Changing a nanobody against ParE, step by step

The target is the plasmid stabilization system protein ParE from Bacteroidota.

Target sequence: MKTYLSELAESQLLDLLDYLIYKWGVKVRDNFLTKLDLKIKQISKHPYSCPESKEFGNLFKCVVTKQTTFFYRVDKEQEEIEIITVFDTRRDPENRNLVE

Starting nanobody, numbered sequentially along the chain: QVQLQESGGGLVQAGGSLRLSCAASGRTISNLRMGWYRQAPGKERELVATIYSNGLTRYADSVRGRFTIARDNAKNTVYLQMNSLNPEDTAVYYCNALIFDLDSGGPYDYWGQGTQVTVSS

Structure prediction before any mutation:
Amino acid sequence: MKTYLSELAESQLLDLLDYLIYKWGVKVRDNFLTKLDLKIKQISKHPYSCPESKEFGNLFKCVVTKQTTFFYRVDKEQEEIEIITVFDTRRDPENRNLVE
Amino acid sequence: QVQLQESGGGLVQAGGSLRLSCAASGRTISNLRMGWYRQAPGKERELVATIYSNGLTRYADSVRGRFTIARDNAKNTVYLQMNSLNPEDTAVYYCNALIFDLDSGGPYDYWGQGTQVTVSS
Repeated sequence: MKTYLSELAESQLLDLLDYLIYKWGVKVRDNFLTKLDLKIKQISKHPYSCPESKEFGNLFKCVVTKQTTFFYRVDKEQEEIEIITVFDTRRDPENRNLVE
Repeated sequence: QVQLQESGGGLVQAGGSLRLSCAASGRTISNLRMGWYRQAPGKERELVATIYSNGLTRYADSVRGRFTIARDNAKNTVYLQMNSLNPEDTAVYYCNALIFDLDSGGPYDYWGQGTQVTVSS
């Protein structure tokens, strides 16, 4: 099934990846990217493999790591999956340090 | 498939300037987040500068005010202008593109081969 990111989710992932490099280096970023890739491939093959979200109606909740979860919807008619938003507990606004 | 090729590195005296280029082929980079990273001997690779599709730029604290990232969409190239160089800027500099093409098997994480920058005192 075709999988794509919303503009919000893409922005959230790019910000998270830059934060992970800044805070813990490229190895931590690469490990996260590997786990993310595995989960995206999992839902692309098995669209209903993550549980339904209690937080958001009509969305599925997929845990990537202890700190990172994404939410997605399935469009069965178009055979598409959209990843709507991504949350990470390490993204405390006071600690976001790609500095300006 | 994307290929990234850095160029413009070299030996420069402290206080000098260099401009790095990252030429991309295989895909247009105009709507992509692009980044410059560097790795000094014995250190972890670190983020230097980022440019987003909307033109927003971000810089590491250690280079803000001295380095400028820019994109030339006509040449499919990202630049890093480095001014007021000091010996602590000595590193291999890498260009990076992360492409989420999820419908084509992504995400894809592309890195260049790197270009050496050496700043003598």

Every structure and outcome here is computed rather than measured, with effects on binding judged from predicted complexes.

The first step puts asparagine in place of Thr57, in the binder's CDR2. The variant is predicted to be about as able to bind as the starting design, which remains the parent. The threonine only grazes the target's Glu100 and the asparagine makes no lasting contact, so exchanging these small polar side chains probably has little to act on.

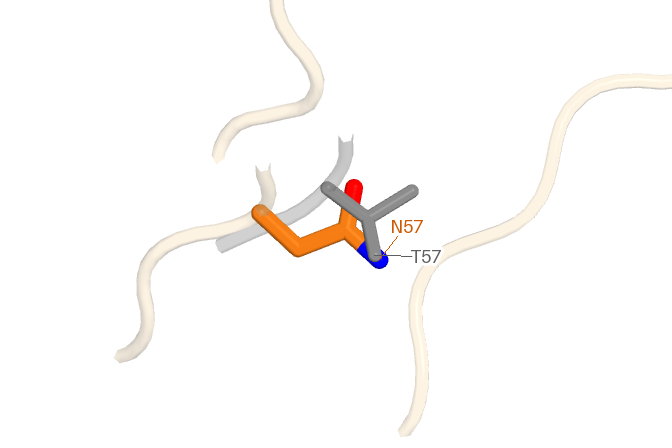
Asparagine (orange) in place of Thr57 (gray), with no target residue, otherwise shown in blue, near enough to draw. Each close-up shows one of several predicted models, with close polar atoms joined by dashes; the description keeps to bonds found in a majority of the models.

If the binder takes glycine in place of Asn96, in CDR3, the complex is expected to form far less readily, and the parent stays. The asparagine only brushes the target's Arg29, yet the variant has no reliable placement on the target. So light a contact does not explain the loss, though glycine may loosen the base of the loop.

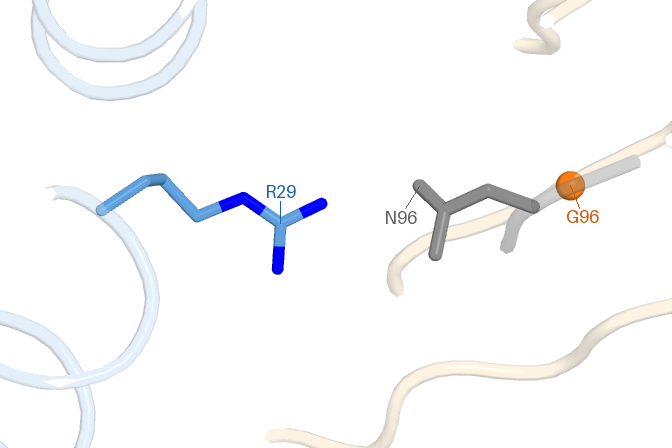
Glycine in place of Asn96, beside the target's Arg29.

Arginine in place of the binder's Leu98, also in CDR3, is predicted to be roughly neutral for binding and is not kept. The leucine lies against the target's Leu14, Leu17 and Leu33, a hydrophobic patch on its helices. With arginine the binder sits differently and this position reaches only Leu14, where the aliphatic stem of the side chain may partly stand in for leucine.

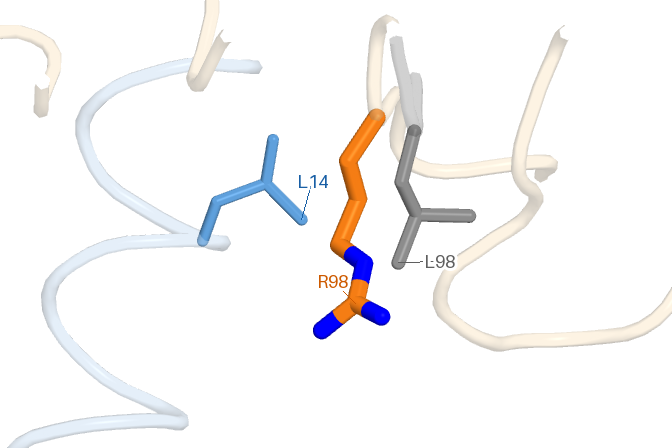
Arginine in place of Leu98 near the target's Leu14, with the old binder laid onto the new pose.

The next step combines histidine in place of Thr57 with lysine in place of Phe100. The modelled binder is far less able to bind, so both are dropped. In the parent, Phe100 of CDR3 nestles among the target's Leu5, Glu10, Leu13 and Leu14, while the variant finds no convincing pose. Burying a charge among leucines is a likelier cause than altering peripheral position 57, but this step does not separate them.

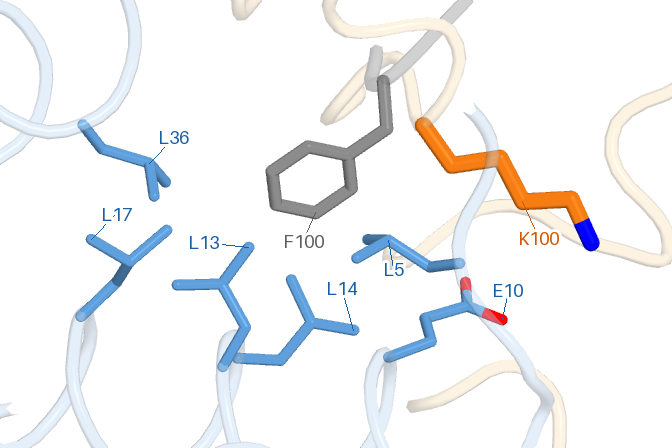
Lysine in place of Phe100, among target residues including Leu5, Glu10, Leu13 and Leu14.

With tyrosine in place of Phe100 and phenylalanine in place of Leu102, the complex is predicted to form much less readily, and the parent stands. The binder's Leu102 rests on the target's strand at Thr3, Tyr4 and Leu5, and on its Ile40. The variant cannot be docked with confidence. A buried hydroxyl at 100 or a larger ring at 102 could each spoil a close fit.

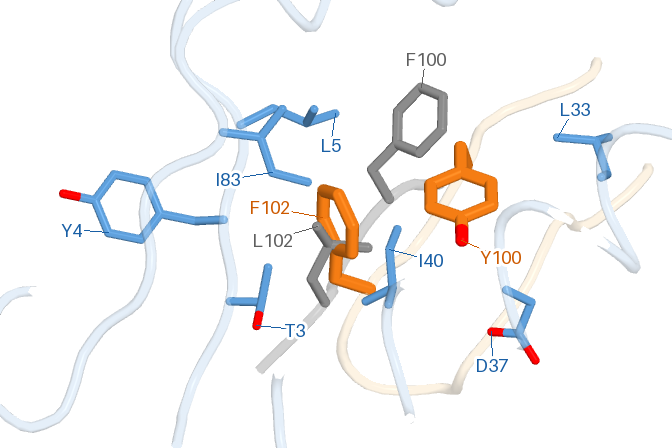
Tyrosine in place of Phe100 and phenylalanine in place of Leu102, with target residues including Thr3, Tyr4, Leu5 and Ile40.

Glycine in place of Ile99, in CDR3, is expected to benefit binding, and this variant becomes the parent. Neither residue touches the target steadily, so the effect is presumably indirect, perhaps through a loop that can settle differently. In the binder's framework, Tyr37 gains a hydrogen bond to target Asp18 and Trp111 comes to rest on target Ile21. Meanwhile the binder gives up its Tyr52 hydrogen bond to Asp18, its Leu98 contact with target Leu33 and its Gly105 backbone bond to target Lys41.

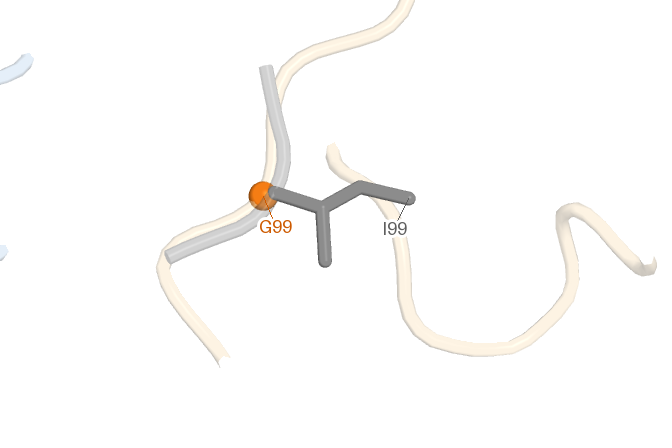
Glycine in place of Ile99, with no target residue close enough to draw.

Asparagine in place of Arg58 together with isoleucine in place of Leu102 is predicted to leave the binder far less able to bind, and neither is kept. No trustworthy pose emerges. Asparagine cannot reproduce the salt bridge from CDR2's Arg58 to the target's Asp15, and isoleucine alters the shape presented to the target's strand, so either or both may be responsible.

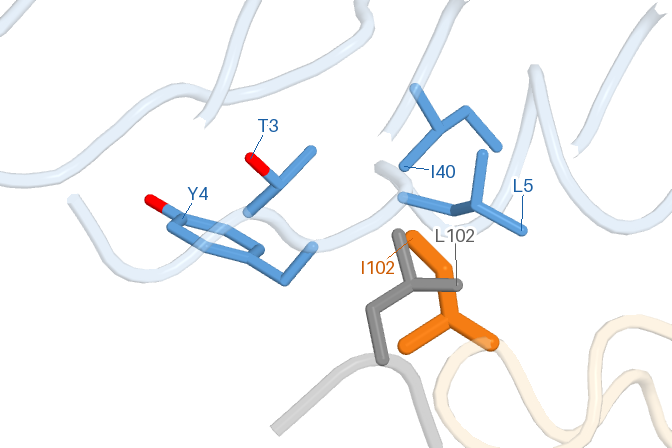
Isoleucine in place of Leu102, with the target's Thr3, Tyr4, Leu5 and Ile40.

If the binder takes serine in place of Tyr52, in CDR2, the complex is expected to form more readily, and the change is carried forward. In this parent the tyrosine leans on the target's Leu14, whereas serine makes no steady contact. The contacts do not explain the gain. Possibly the ring, no longer hydrogen bonded to the target, is more bulk than help.

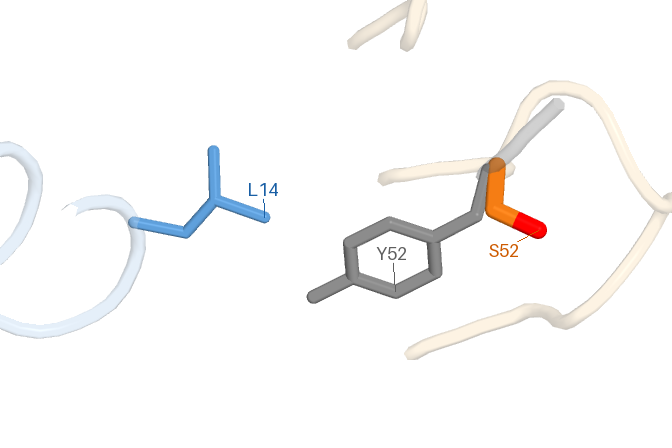
Serine in place of Tyr52, near the target's Leu14.

Glutamine in place of Asp103, in CDR3, is computed to be about neutral for binding, so the parent is unchanged. Both side chains lie against the target's Lys2, and glutamine adds a hydrogen bond to the backbone of target Thr3. That bond may just offset the loss of a negative charge beside the lysine.

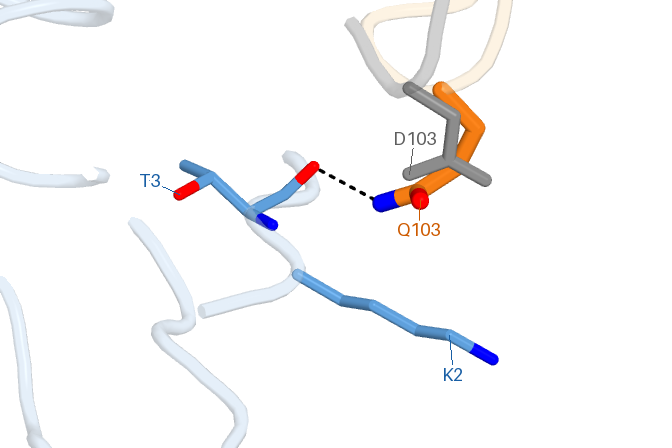
Glutamine in place of Asp103, with the target's Lys2 and Thr3.

The variant with glutamate in place of Asp109, in CDR3, is predicted to be far less able to bind and is set aside. The aspartate forms a salt bridge with the target's Arg29 and touches its Leu33, while lying close to its like-charged Asp30. With glutamate there is no dependable pose. Since the charge is the same, reach seems to matter: an extra methylene may misplace the carboxylate between an attractive neighbour and a repulsive one.

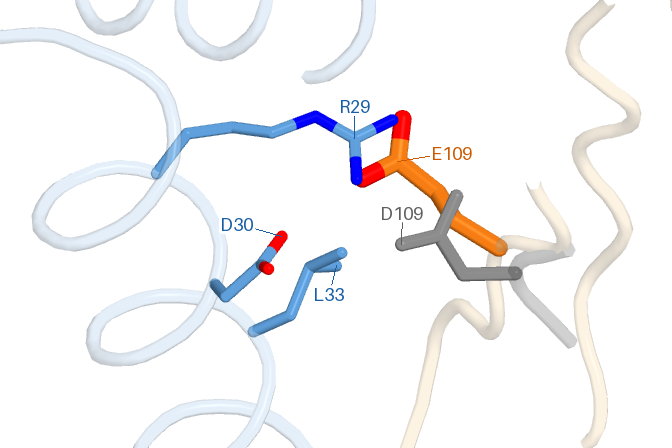
Glutamate in place of Asp109, laid onto the earlier design's pose, with the target's Arg29, Asp30 and Leu33.

With tryptophan in place of Gly105, the complex is expected to form far less readily, and the parent keeps its glycine. That CDR3 residue only skims the target's Lys41, and the variant has no clear docking position. The loop may need glycine's backbone freedom here, or may simply lack room for an indole ring.

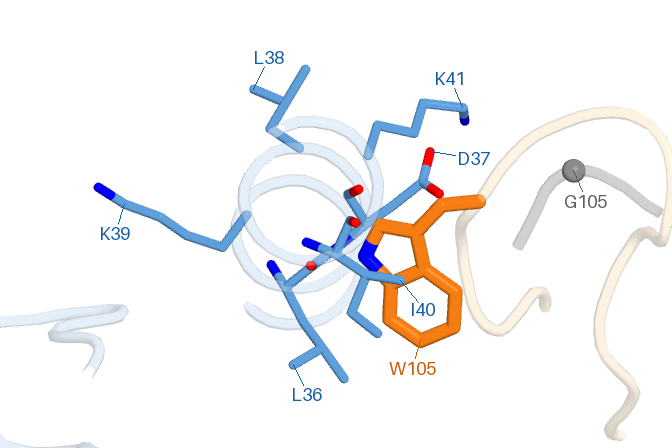
Tryptophan in place of Gly105, laid onto the earlier design's pose, with the target's Leu36 through Lys41.

Valine in place of Leu98 is predicted to be beneficial for binding, and it joins the parent. Valine keeps the contacts with the target's Leu14 and Leu17, and the binder's Asn96 gains a hydrogen bond to target Arg29. The shorter side chain plausibly covers the same hydrophobic patch while letting its neighbours approach more closely.

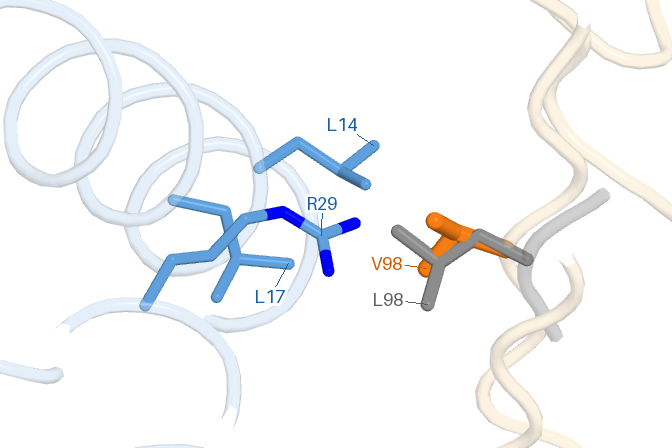
Valine in place of Leu98, with the target's Leu14, Leu17 and Arg29.

Isoleucine in place of Leu102, this time alone, is expected to leave the binder less able to bind, and it is not kept. Leucine's packing on the target's Thr3, Tyr4, Leu5 and Ile40 gives way to glancing contact with its Lys2, Thr3 and Tyr4. The binder's Asp103 and Gly105 gain backbone hydrogen bonds to Thr3, but these apparently do not make up for leaving a hydrophobic side chain poorly packed.

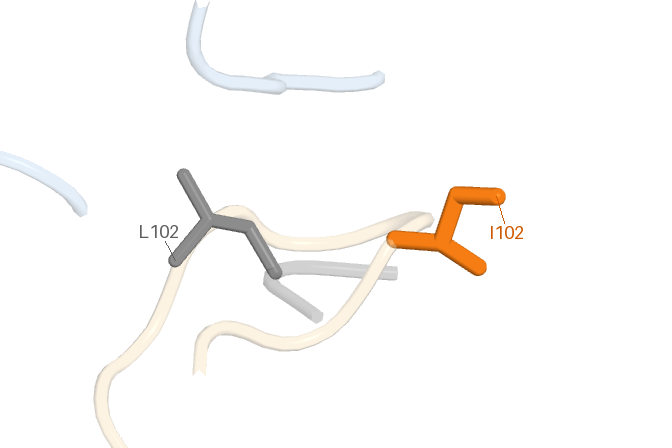
Isoleucine in place of Leu102, with the old binder laid onto the new pose and no target residue near enough to draw.

If the binder takes phenylalanine in place of Asp109, the complex is predicted to form much less readily, so the aspartate stays. The salt bridge to the target's Arg29 disappears, the ring finds no steady partner, and the binder shifts, losing its Tyr37 hydrogen bond to target Asp18. Taken with the glutamate result, this suggests that a short acidic side chain helps set the pose.

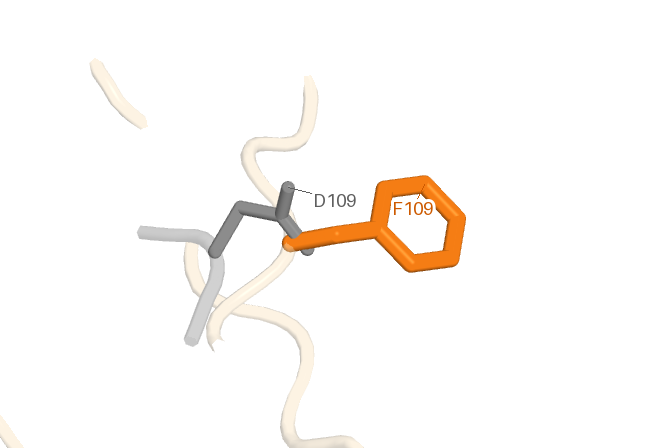
Phenylalanine in place of Asp109, with the old binder laid onto the new pose and no target residue within drawing range.

Arginine in place of Thr50, in CDR2, is computed to be detrimental to binding and is dropped. The threonine hardly reaches the target's Asp18, whereas arginine forms salt bridges with its Asp15 and Asp18 and lies on its Leu14. However, the binder's Arg33 loses its own bridge to Asp18, and its Asp103 loses one to target Lys2. The new arginine may be competing for an acid that already has a partner.

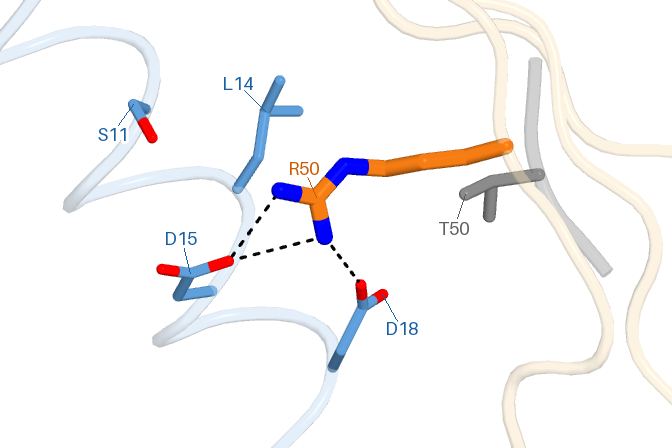
Arginine in place of Thr50, with the target's Ser11, Leu14, Asp15 and Asp18.

Aspartate in place of Leu102 together with arginine in place of Asp103 is predicted to leave the binder better able to bind, and both enter the parent. Position 102 now only grazes the target's strand, and the salt bridge from 103 to target Lys2 is gone. Instead the backbones of the binder's Arg103, Ser104 and Gly105 hydrogen bond with the backbone of target Thr3, and framework Glu44 meets target Gly25. This resembles the arrangement with isoleucine at 102, and aspartate may better tolerate being loosely packed, but neither change can be credited alone.

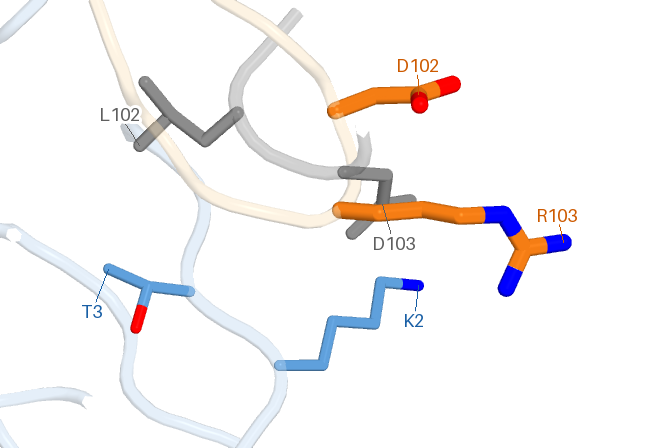
Aspartate in place of Leu102 and arginine in place of Asp103, by the target's Lys2 and Thr3, with the old binder laid onto the new pose.

With tryptophan in place of Arg58, the complex is expected to form less readily, and the parent holds. The indole rests on the target's Tyr22, but the salt bridge to its Asp15 is lost, as is the hydrogen bond from binder Tyr37 to target Asp18. Aromatic packing seems a poor trade for polar contacts along this acidic stretch of helix.

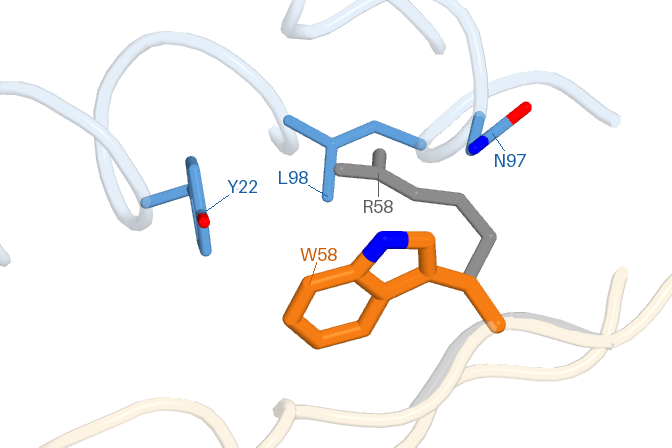
Tryptophan in place of Arg58, with the target's Tyr22, Asn97 and Leu98, and the old binder laid onto the new pose.

Leucine in place of Phe100 combined with histidine in place of Gly105 is predicted to be strongly detrimental to binding, and neither is kept. The variant cannot be placed reliably. Leucine may underfill the ring's site among the target's leucines, while histidine may disturb the backbone pairing with target Thr3. Their shares are unknown.

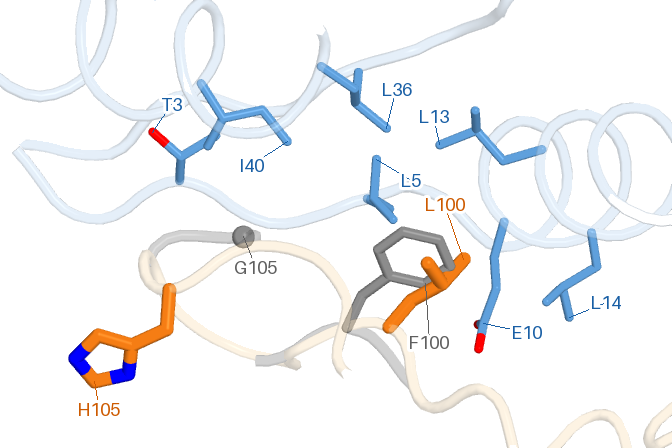
Leucine in place of Phe100 and histidine in place of Gly105, with target residues including Thr3, Leu5, Leu13 and Leu14.

Glutamine in place of Arg33, in CDR1, along with phenylalanine in place of Arg58 is expected to leave the binder far less able to bind, so the parent stays. The salt bridges to the target's Asp18 and Asp15 both vanish and the pose shifts. Glutamine hydrogen bonds to target Asp18 and Arg29, and phenylalanine lies on target Ile21 and Tyr22, but these neutral side chains apparently cannot replace the pair of positive charges.

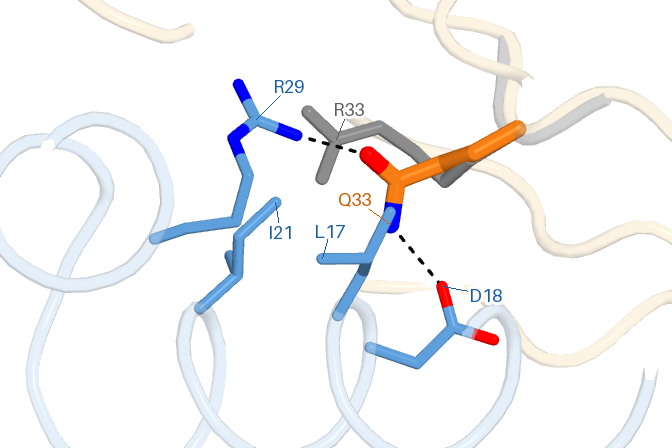
Glutamine in place of Arg33, with the target's Leu17, Asp18, Ile21 and Arg29, and the old binder laid onto the new pose.

The best design overall carries serine in place of Tyr52, valine in place of Leu98, glycine in place of Ile99, aspartate in place of Leu102 and arginine in place of Asp103. It is predicted to bind far better than the start, with a confidently modelled interface.

Its sequence: QVQLQESGGGLVQAGGSLRLSCAASGRTISNLRMGWYRQAPGKERELVATISSNGLTRYADSVRGRFTIARDNAKNTVYLQMNSLNPEDTAVYYCNAVGFDDRSGGPYDYWGQGTQVTVSS

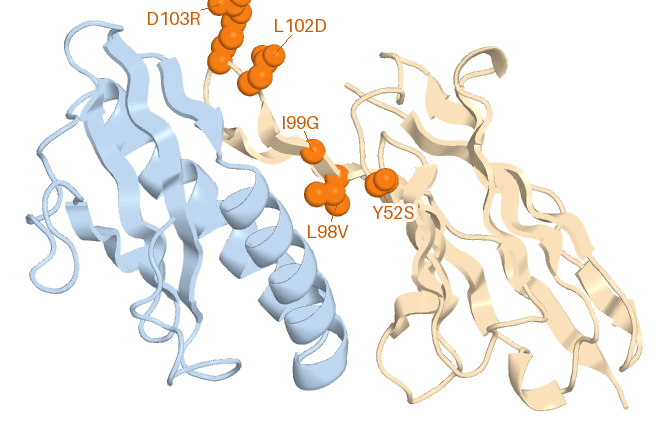
The whole final complex, with the target pale blue, the binder pale orange and the side chains that differ from the start as orange spheres.

For this target, the predictions favor hydrophobic cover for its leucines, flanked by well-placed charges. On the binder, that means phenylalanine at 100 against target Leu5, Leu13 and Leu14, although its replacements are only tried alongside other changes, and a compact valine at 98. They favor arginines at 33 and 58 for target Asp18 and Asp15, and specifically aspartate at 109 for target Arg29. The framework takes part too, with Tyr37 bonding to target Asp18 and joining the binder's Arg45 and Trp111 around target Ile21.

The predictions also favor small residues at binder positions 52 and 99, asparagine retained at 96, and the Asp102 and Arg103 pair with glycine at 105, an arrangement in which the CDR3 backbone pairs with target Thr3. They disfavor bulk at 105, a longer or aromatic side chain at 109, isoleucine at 102, an aromatic ring at 58 and an extra arginine at 50, where new contacts come at the expense of existing ones.